# Helical minibinder against a Conexibacter CBS domain-containing protein

This site on a CBS domain-containing protein from Conexibacter posed a mixed chemical problem. Aromatic and aliphatic side chains lay among acids and arginines, so a binder had to cover nonpolar surface while accommodating charges of both signs.

Target sequence: MGILTHVPVLRADRPLREAVEALRQVDVPALPVADEHGRFRGIFGEREFIAAIFPGYLGELRFAGFLPRSLDVAIERRSGCLAQPLLDFANREPIAVTEGFSDAELAETFLHHRVLIIPVLDPEHRVTGVITRRTFFEIVSGRLPEV

Starting binder, 94 residues: SEEEEEELEESSERLEELMERFEELQEQAEELTEENPGDENVEALGRFMKKAEEHKEINVERFDASGSLDRLQFLVNDVDLIVETAEEVIKKLQ

Folding the sequences together gives this model.
Amino acid sequence: MGILTHVPVLRADRPLREAVEALRQVDVPALPVADEHGRFRGIFGEREFIAAIFPGYLGELRFAGFLPRSLDVAIERRSGCLAQPLLDFANREPIAVTEGFSDAELAETFLHHRVLIIPVLDPEHRVTGVITRRTFFEIVSGRLPEV
Amino acid sequence: SEEEEEELEESSERLEELMERFEELQEQAEELTEENPGDENVEALGRFMKKAEEHKEINVERFDASGSLDRLQFLVNDVDLIVETAEEVIKKLQ
């Protein structure tokens, strides 16, 4: 199917560093995460990476104007996360679809959940690929009549 | 190894110091809340302390499950950041 993008599948038990390196080499905003048996465990992407560097408790200080101003300080203080297991930082409850999905299901998912990427799972809960919002836009818009 | 055991002991001692300091800062934040009812900055500090405690507890559980030096050192650095941030905020509010 031309809507599916085949991407690397990250291992949940490997260091976060490997996931960051893989994410830098692809044109998708997130990658699926699987366990040692290949079963889907979640996603890791740009949003999850930002959350690893800027933990949520810092956000509570935003209203008081106490947020750190230096990106270099945040990186220095948090770079130890790169040695920790990927699963600690993954979104473990992402939106995914199974094979046999419909175009209407995809459209609803992109609009309702505001996601950029949807993992596709086979009947054995293994990742067969992903569908990006960009690819969905390209396919749908390419079918529109010229007027 | 003897070096790893020494590092583990040193990191464990540092973590205990940071945990004790965190508790002291919690008490100071609570006093500020009692002295300044409705103050937005003090309320933000309170929410920060609560979320930081929850975050810290999760990392302790992860260390306990693994027992690894890398996990402990990450936990120490994480709590150190929390403590340093709380100290700076409380200093500005006093």
């Amino acid at each position: 199917m031309g809507i599916l993008t085949h991407v690397p599948v990250l291992r949940a038990d490997r260091p976060l560093r490997e996931a960051v390196e893989a994410l830098r080499q692809v044109d998708v905003p997130a990658l699926p995460v699987a366990d040692e048996h290949g079963r889907f465990r979640g996603i890791f992407g740009e949003r999850e990476f930002i959350a690893a560097i800027f933990p949520g408790y810092l956000g509570e200080l935003r209203f008081a104007g106490f947020l750190p101003r230096s990106l270099d300080v945040a990186i220095e203080r948090r770079s130890g996360c790169l040695a920790q297991p990927l699963l600690d930082f993954a979104n473990r409850e992402p939106i995914a679809v199974t094979e046999g999905f419909s175009d209407a299901e995809l459209a609803e998912t992109f609009l309702h959940h505001r996601v950029l990427i949807i993992p596709v799972l086979d009947p054995e809960h293994r990742v067969t690929g992903v569908i990006t919002r960009r690819t969905f836009f390209e396919i749908v818009s390419g079918r529109l009549p010229e007027v | 190894s003897e070096e790893e055991e020494e590092e583990l002991e040193e990191s464990s001692e540092r973590l205990e110091e940071l945990m004790e300091r965190f508790e002291e800062l919690q008490e100071q934040a609570e006093e500020l809340t009692e002295e300044n009812p409705g103050d937005e900055n003090v309320e933000a500090l309170g929410r920060f302390m609560k979320k930081a405690e929850e975050h810290k507890e999760i990392n302790v559980e992860r260390f306990d499950a693994s027992g690894s030096l890398d996990r402990l050192q990450f936990l120490v650095n994480d709590v150190d950041l929390i403590v340093e941030t709380a100290e700076e905020v409380i200093k500005k509010l006093q």

The binder faced the site with its second and third helices. All structures and binding effects here were computed, not measured, and may be mistaken. Each mutant was built on the best design so far, called the current lead, and compared with it.

Mutant 1. With valine 89 to alanine, the binder was predicted to hold the target about as firmly. The smaller side chain, in helix 3, still packed against the target's Leu61 and Phe66, suggesting that valine's extra methyl groups added little. The lead kept valine.

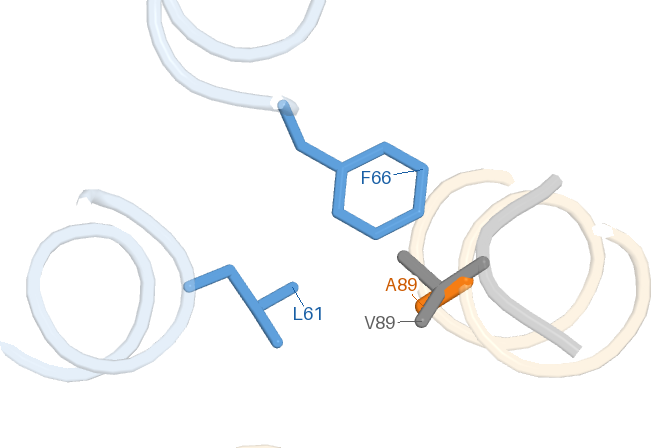
Valine 89 to alanine near the target's Leu61 and Phe66, with the old side chain gray, the new one orange and target residues blue. Dashes in these pictures mark polar contacts in a single prediction; a bond that most other predictions lack is treated as absent in the text.

Mutant 2. Swapped into the current lead, lysine 51 to asparagine impaired modelled binding. This helix 2 residue still lay against the target's Tyr57, but its packing and salt bridge with the target's Glu60 gave way to a hydrogen bond. A short, neutral amide was apparently a poor substitute for a long, positive side chain.

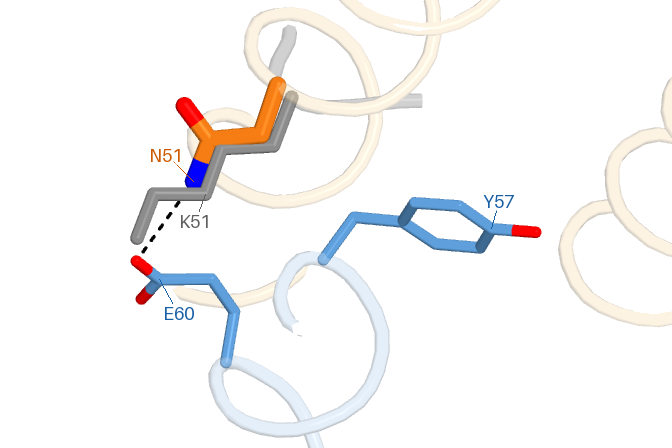
Lysine 51 to asparagine, with the target's Tyr57 and Glu60.

Mutant 3. For the arginine 62 to phenylalanine mutant, predicted affinity declined sharply. From helix 2, arginine had formed a salt bridge with the target's Asp88, despite the like charge of the target's Arg92 nearby. Phenylalanine cannot pair with an acid, a plausible cause, but the mutant could not be placed reliably enough to read its contacts.

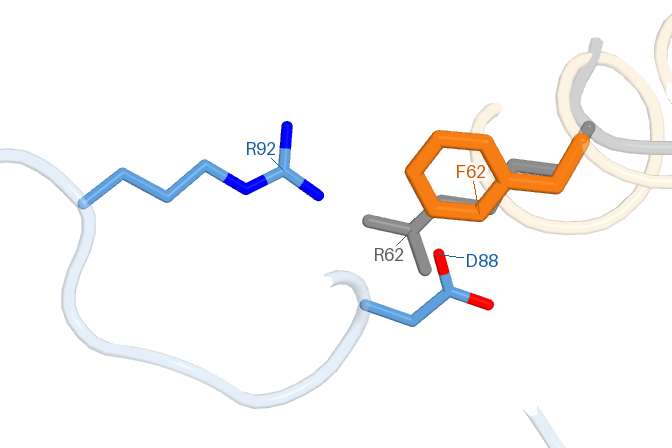
Arginine 62 to phenylalanine, with the target's Asp88 and Arg92.

Mutant 4. The binder with arginine 47 to isoleucine was predicted to underperform the current lead. Isoleucine, in helix 2, still touched the target's Glu60 but could not keep the salt bridge. As at binder position 51, positive charge seemed to matter beyond simple contact.

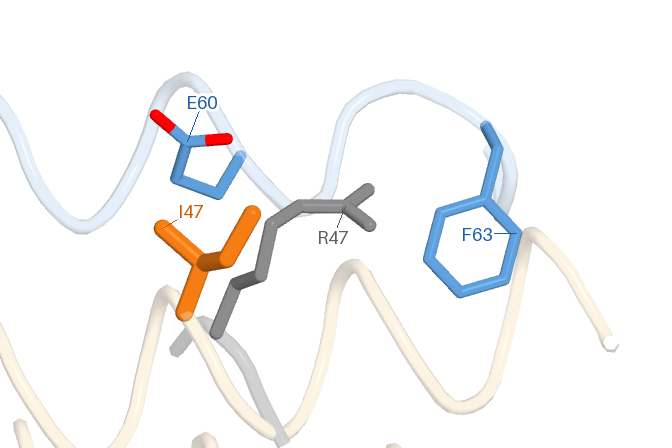
Arginine 47 to isoleucine, with the target's Glu60 and Phe63.

Mutant 5. Leucine 45 to phenylalanine improved computed target engagement, and this mutant became the current lead. Leucine, in helix 2, had only grazed the target's Leu61, and phenylalanine made no persistent target contact. Elsewhere, binder His55 gained packing on the target's Pro55, and binder Asn77 on the target's Arg77. The benefit was probably indirect, perhaps through altered packing within the binder.

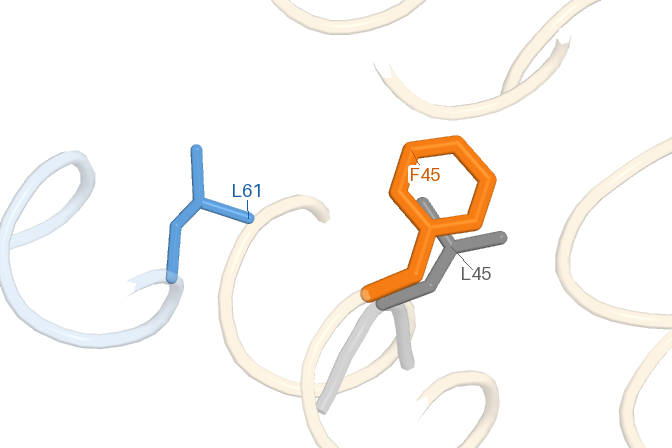
Leucine 45 to phenylalanine, with the target's Leu61.

Mutant 6. With alanine 52 to valine, the binder was expected to hold the target far less firmly. Both residues packed from helix 2 against the target's Tyr57. However, binder Asn41 lost the target's Ala64 and Phe66, and binder His55 lost Pro55, although binder Lys92 gained a hydrogen bond to the target's Ala64 backbone. The branched side chain may have crowded a tight spot and shifted the helix.

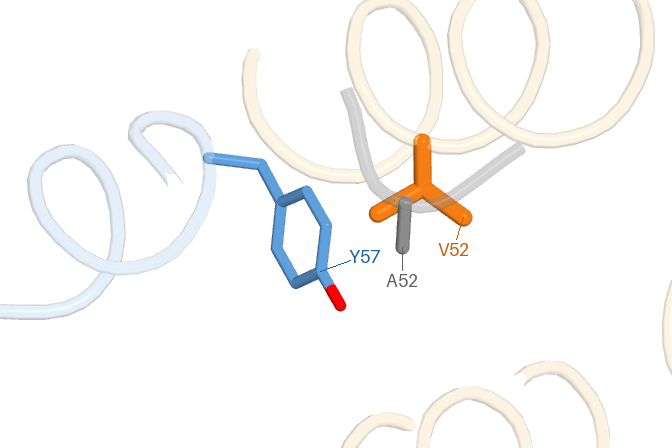
Alanine 52 to valine, with the target's Tyr57.

Mutant 7. Introduced into the current lead, alanine 52 to isoleucine severely impaired predicted binding. Contact with the target's Tyr57 remained, but binder Asn41 and His55 lost the target's Phe66 and Pro55, respectively. Binder Asp70 also lost its backbone hydrogen bond to the target's Gln84. Both substitutions pointed to little spare room beside the tyrosine.

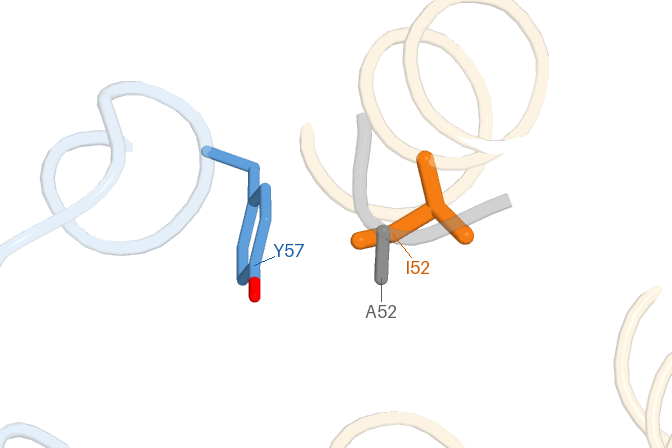
Alanine 52 to isoleucine, with the target's Tyr57.

Mutant 8. For the aspartate 70 to glutamate mutant, modelled affinity held roughly steady. In helix 3, a backbone hydrogen bond to the target's Gln84 gave way to glancing contact with its Ala83 and Gln84. That bond alone seemed to count for little, and the lead kept aspartate.

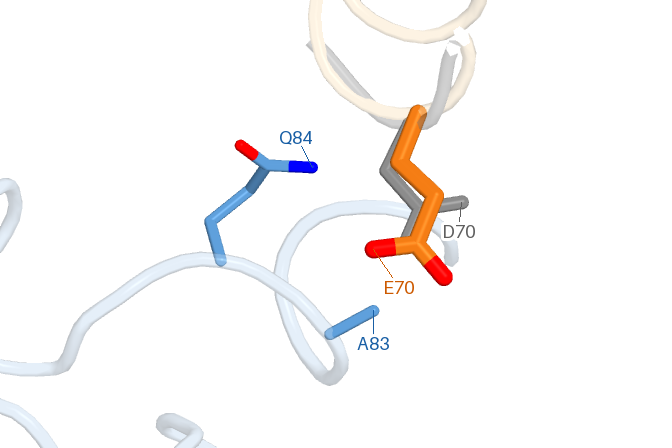
Aspartate 70 to glutamate, with the target's Ala83 and Gln84.

Mutant 9. The binder with arginine 71 to glutamine fell short of the current lead in predicted binding. From helix 3, arginine had hydrogen-bonded to the target's Gln84, packed on Pro85 and formed a salt bridge with Asp88. Glutamine bonded to and packed on Gln84 only, presumably lacking the reach and charge for the rest.

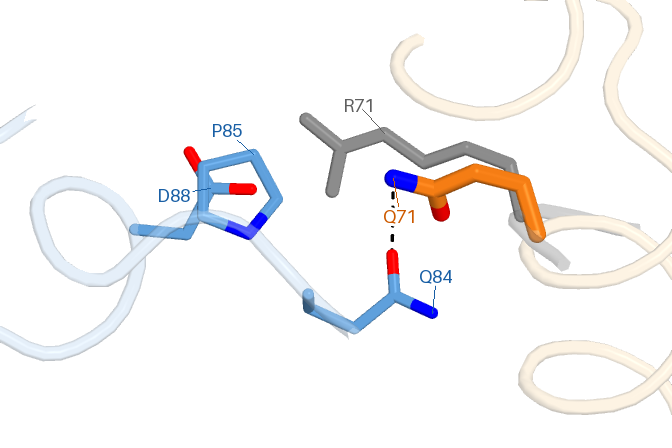
Arginine 71 to glutamine, with the target's Gln84, Pro85 and Asp88.

Mutant 10. Arginine 62 to tyrosine greatly reduced computed target engagement. Tyrosine packed on the target's Asp88 and hydrogen-bonded to its Arg92, but lost the salt bridge and a hydrogen bond to the Asp88 backbone. Binder Asn41 and His55 lost packing too. With either aromatic residue here, relieving the like-charge encounter apparently could not repay the lost ion pair.

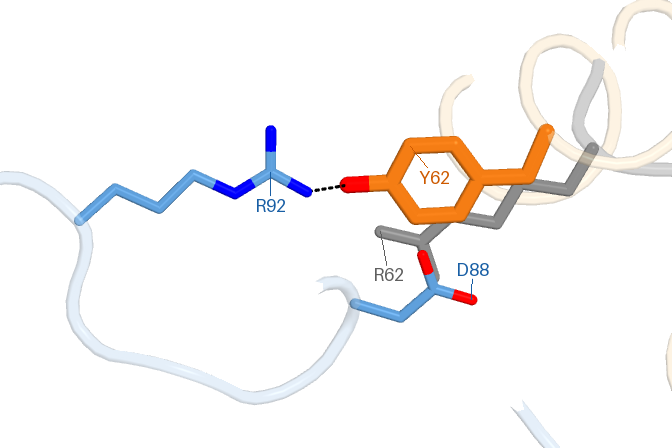
Arginine 62 to tyrosine, with the target's Asp88 and Arg92.

Mutant 11. With arginine 71 to phenylalanine, the binder was predicted to hold the target much less firmly. The ring packed on the target's Gln84 but kept none of arginine's interactions, and binder Asp70 and Phe74 also lost their contacts with Gln84. Losing the side-chain hydrogen bond as well as the charge may explain why it fared worse than glutamine.

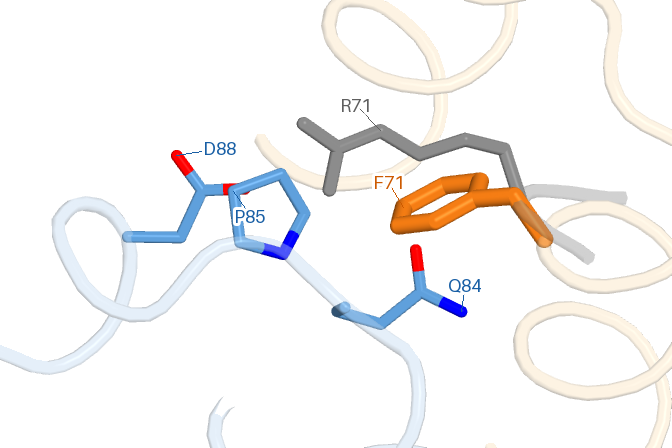
Arginine 71 to phenylalanine, with the target's Gln84, Pro85 and Asp88.

Mutant 12. Swapped into the current lead, asparagine 77 to glycine boosted modelled binding and was carried forward alongside Phe45. Asparagine, in helix 3, had packed against the target's Arg77, which glycine hardly reached. Binder Lys51, Asp70 and Leu81 gained packing on the target's Gly56, Ala83 and Tyr57, respectively. Glycine usually destabilizes helices, but removing the side chain may have let the surfaces settle closer.

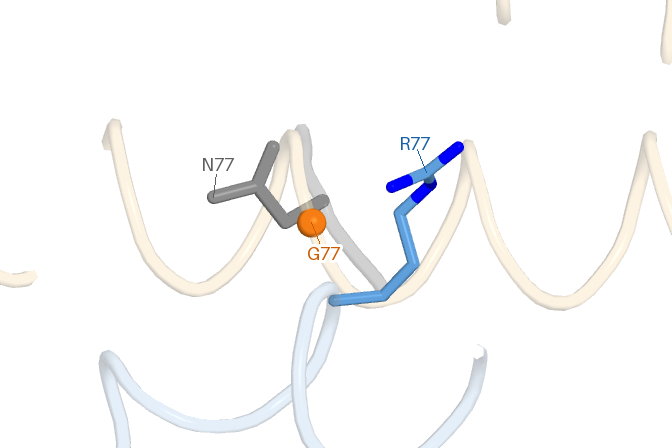
Asparagine 77 to glycine, with the target's Arg77.

Mutant 13. For the aspartate 80 to leucine mutant, predicted affinity was about unchanged. Leucine, in helix 3, kept packing on the target's Arg77 without the salt bridge, while binder Lys51 lost the target's Gly56. This ion pair seemed dispensable, perhaps because binder Glu84 could also pair with Arg77. The edit was not kept.

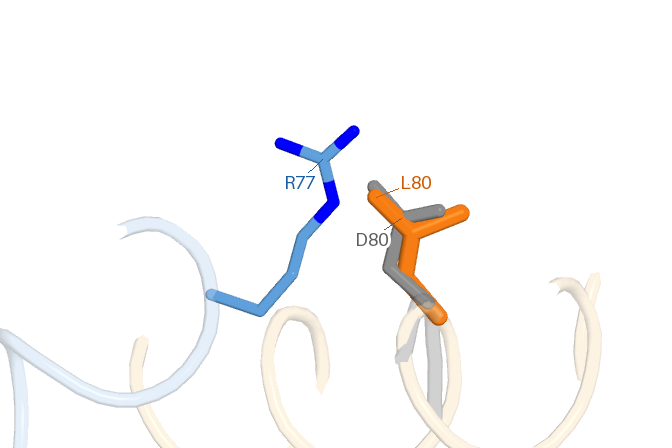
Aspartate 80 to leucine, with the target's Arg77.

Mutant 14. The binder with arginine 71 to histidine underperformed the current lead in computed binding. Like glutamine, histidine bonded to and packed on the target's Gln84 while losing Pro85 and Asp88. Binder Lys51 also lost the target's Gly56. A shorter, mostly neutral side chain again seemed insufficient.

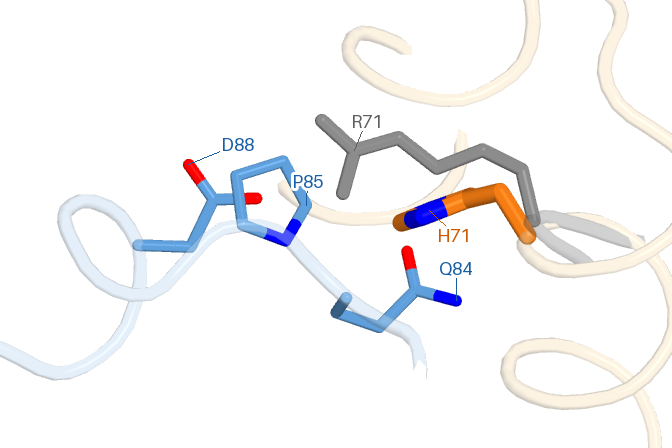
Arginine 71 to histidine, with the target's Gln84, Pro85 and Asp88.

Mutant 15. Threonine 85 to phenylalanine reduced predicted target engagement. Threonine had packed from helix 3 on the target's Leu58. The ring added the target's Leu61 and Pro68, and binder Ala44 gained the target's Ala64. However, binder Lys51 and Leu81 lost the target's Gly56 and Tyr57, so the bulk may have bought local contact at the expense of fit elsewhere.

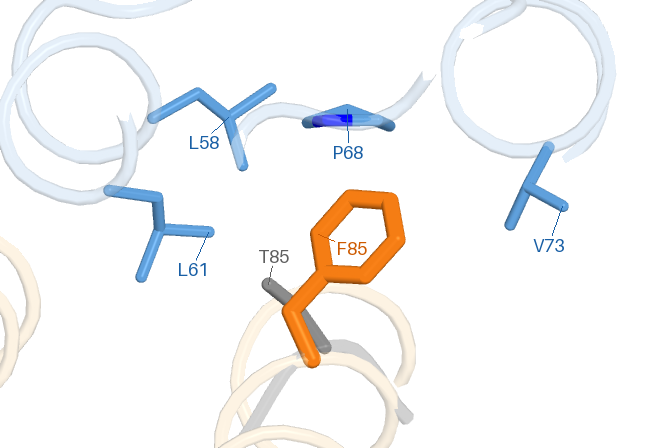
Threonine 85 to phenylalanine, with the target's Leu58, Leu61, Pro68 and Val73.

Mutant 16. With phenylalanine 48 to tryptophan, the modelled binder held the target far less firmly. Both rings packed from helix 2 on the target's Tyr57 and Leu61. Binder Asn41 moved from the target's Phe66 to Phe63, while binder Arg47 and Lys51 lost packing on the target's Glu60 and Gly56. The larger indole probably displaced the helix.

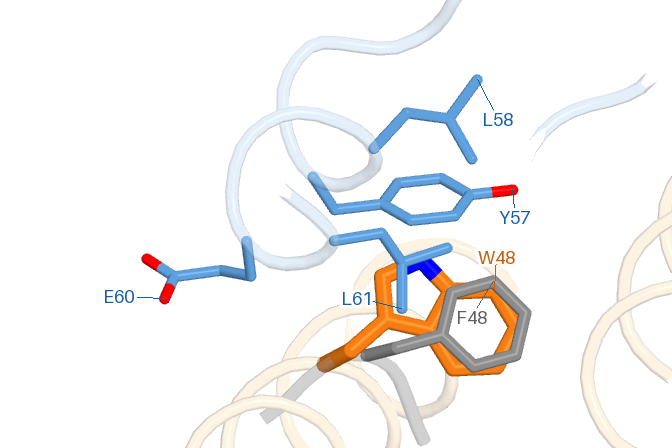
Phenylalanine 48 to tryptophan, with the target's Tyr57, Leu58, Glu60 and Leu61.

Mutant 17. Placed in the current lead, isoleucine 82 to proline severely impaired predicted binding. Proline still touched the target's Tyr57, but binder Lys51 lost the target's Gly56 and its salt bridge with Glu60, and binder Asp70 lost the target's Ala83. Lacking a backbone NH, proline probably distorted helix 3.

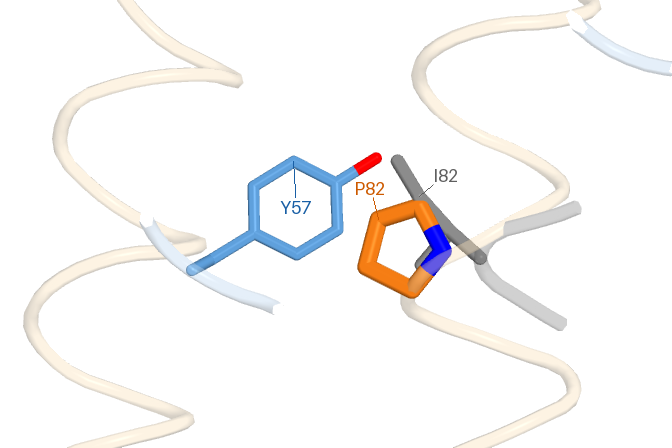
Isoleucine 82 to proline, with the target's Tyr57.

The best design was mutant 12, combining leucine 45 to phenylalanine with asparagine 77 to glycine. Its interface was modelled with confidence, and it was predicted to bind far better than the start.

Final binder: SEEEEEELEESSERLEELMERFEELQEQAEELTEENPGDENVEAFGRFMKKAEEHKEINVERFDASGSLDRLQFLVGDVDLIVETAEEVIKKLQ

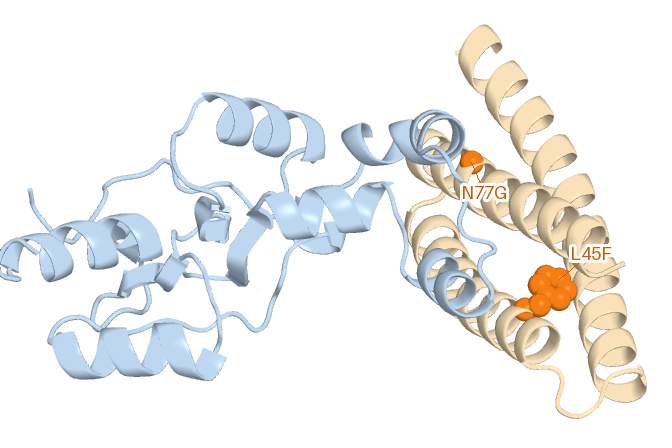
The final complex, with the target pale blue, the binder pale orange and side chains that differ from the start as orange spheres.

The predictions favored a close fit around the target's Tyr57 and Leu61: phenylalanine at binder position 48, alanine at 52, threonine at 85 and isoleucine rather than proline at 82. They also favored long, positive side chains facing the target's acids, with binder Arg47 and Lys51 at Glu60, and binder Arg62 and Arg71 at Asp88. Phenylalanine at binder position 45 and glycine at 77 appeared to help indirectly, while 70, 80 and 89 each tolerated the one edit tried. Binder Phe74, Asp78 and Leu81 also lined the interface but were untested. The edits to avoid, by these predictions, were removing those positive charges, adding bulk at binder positions 48, 52 or 85, and putting proline in the middle of helix 3.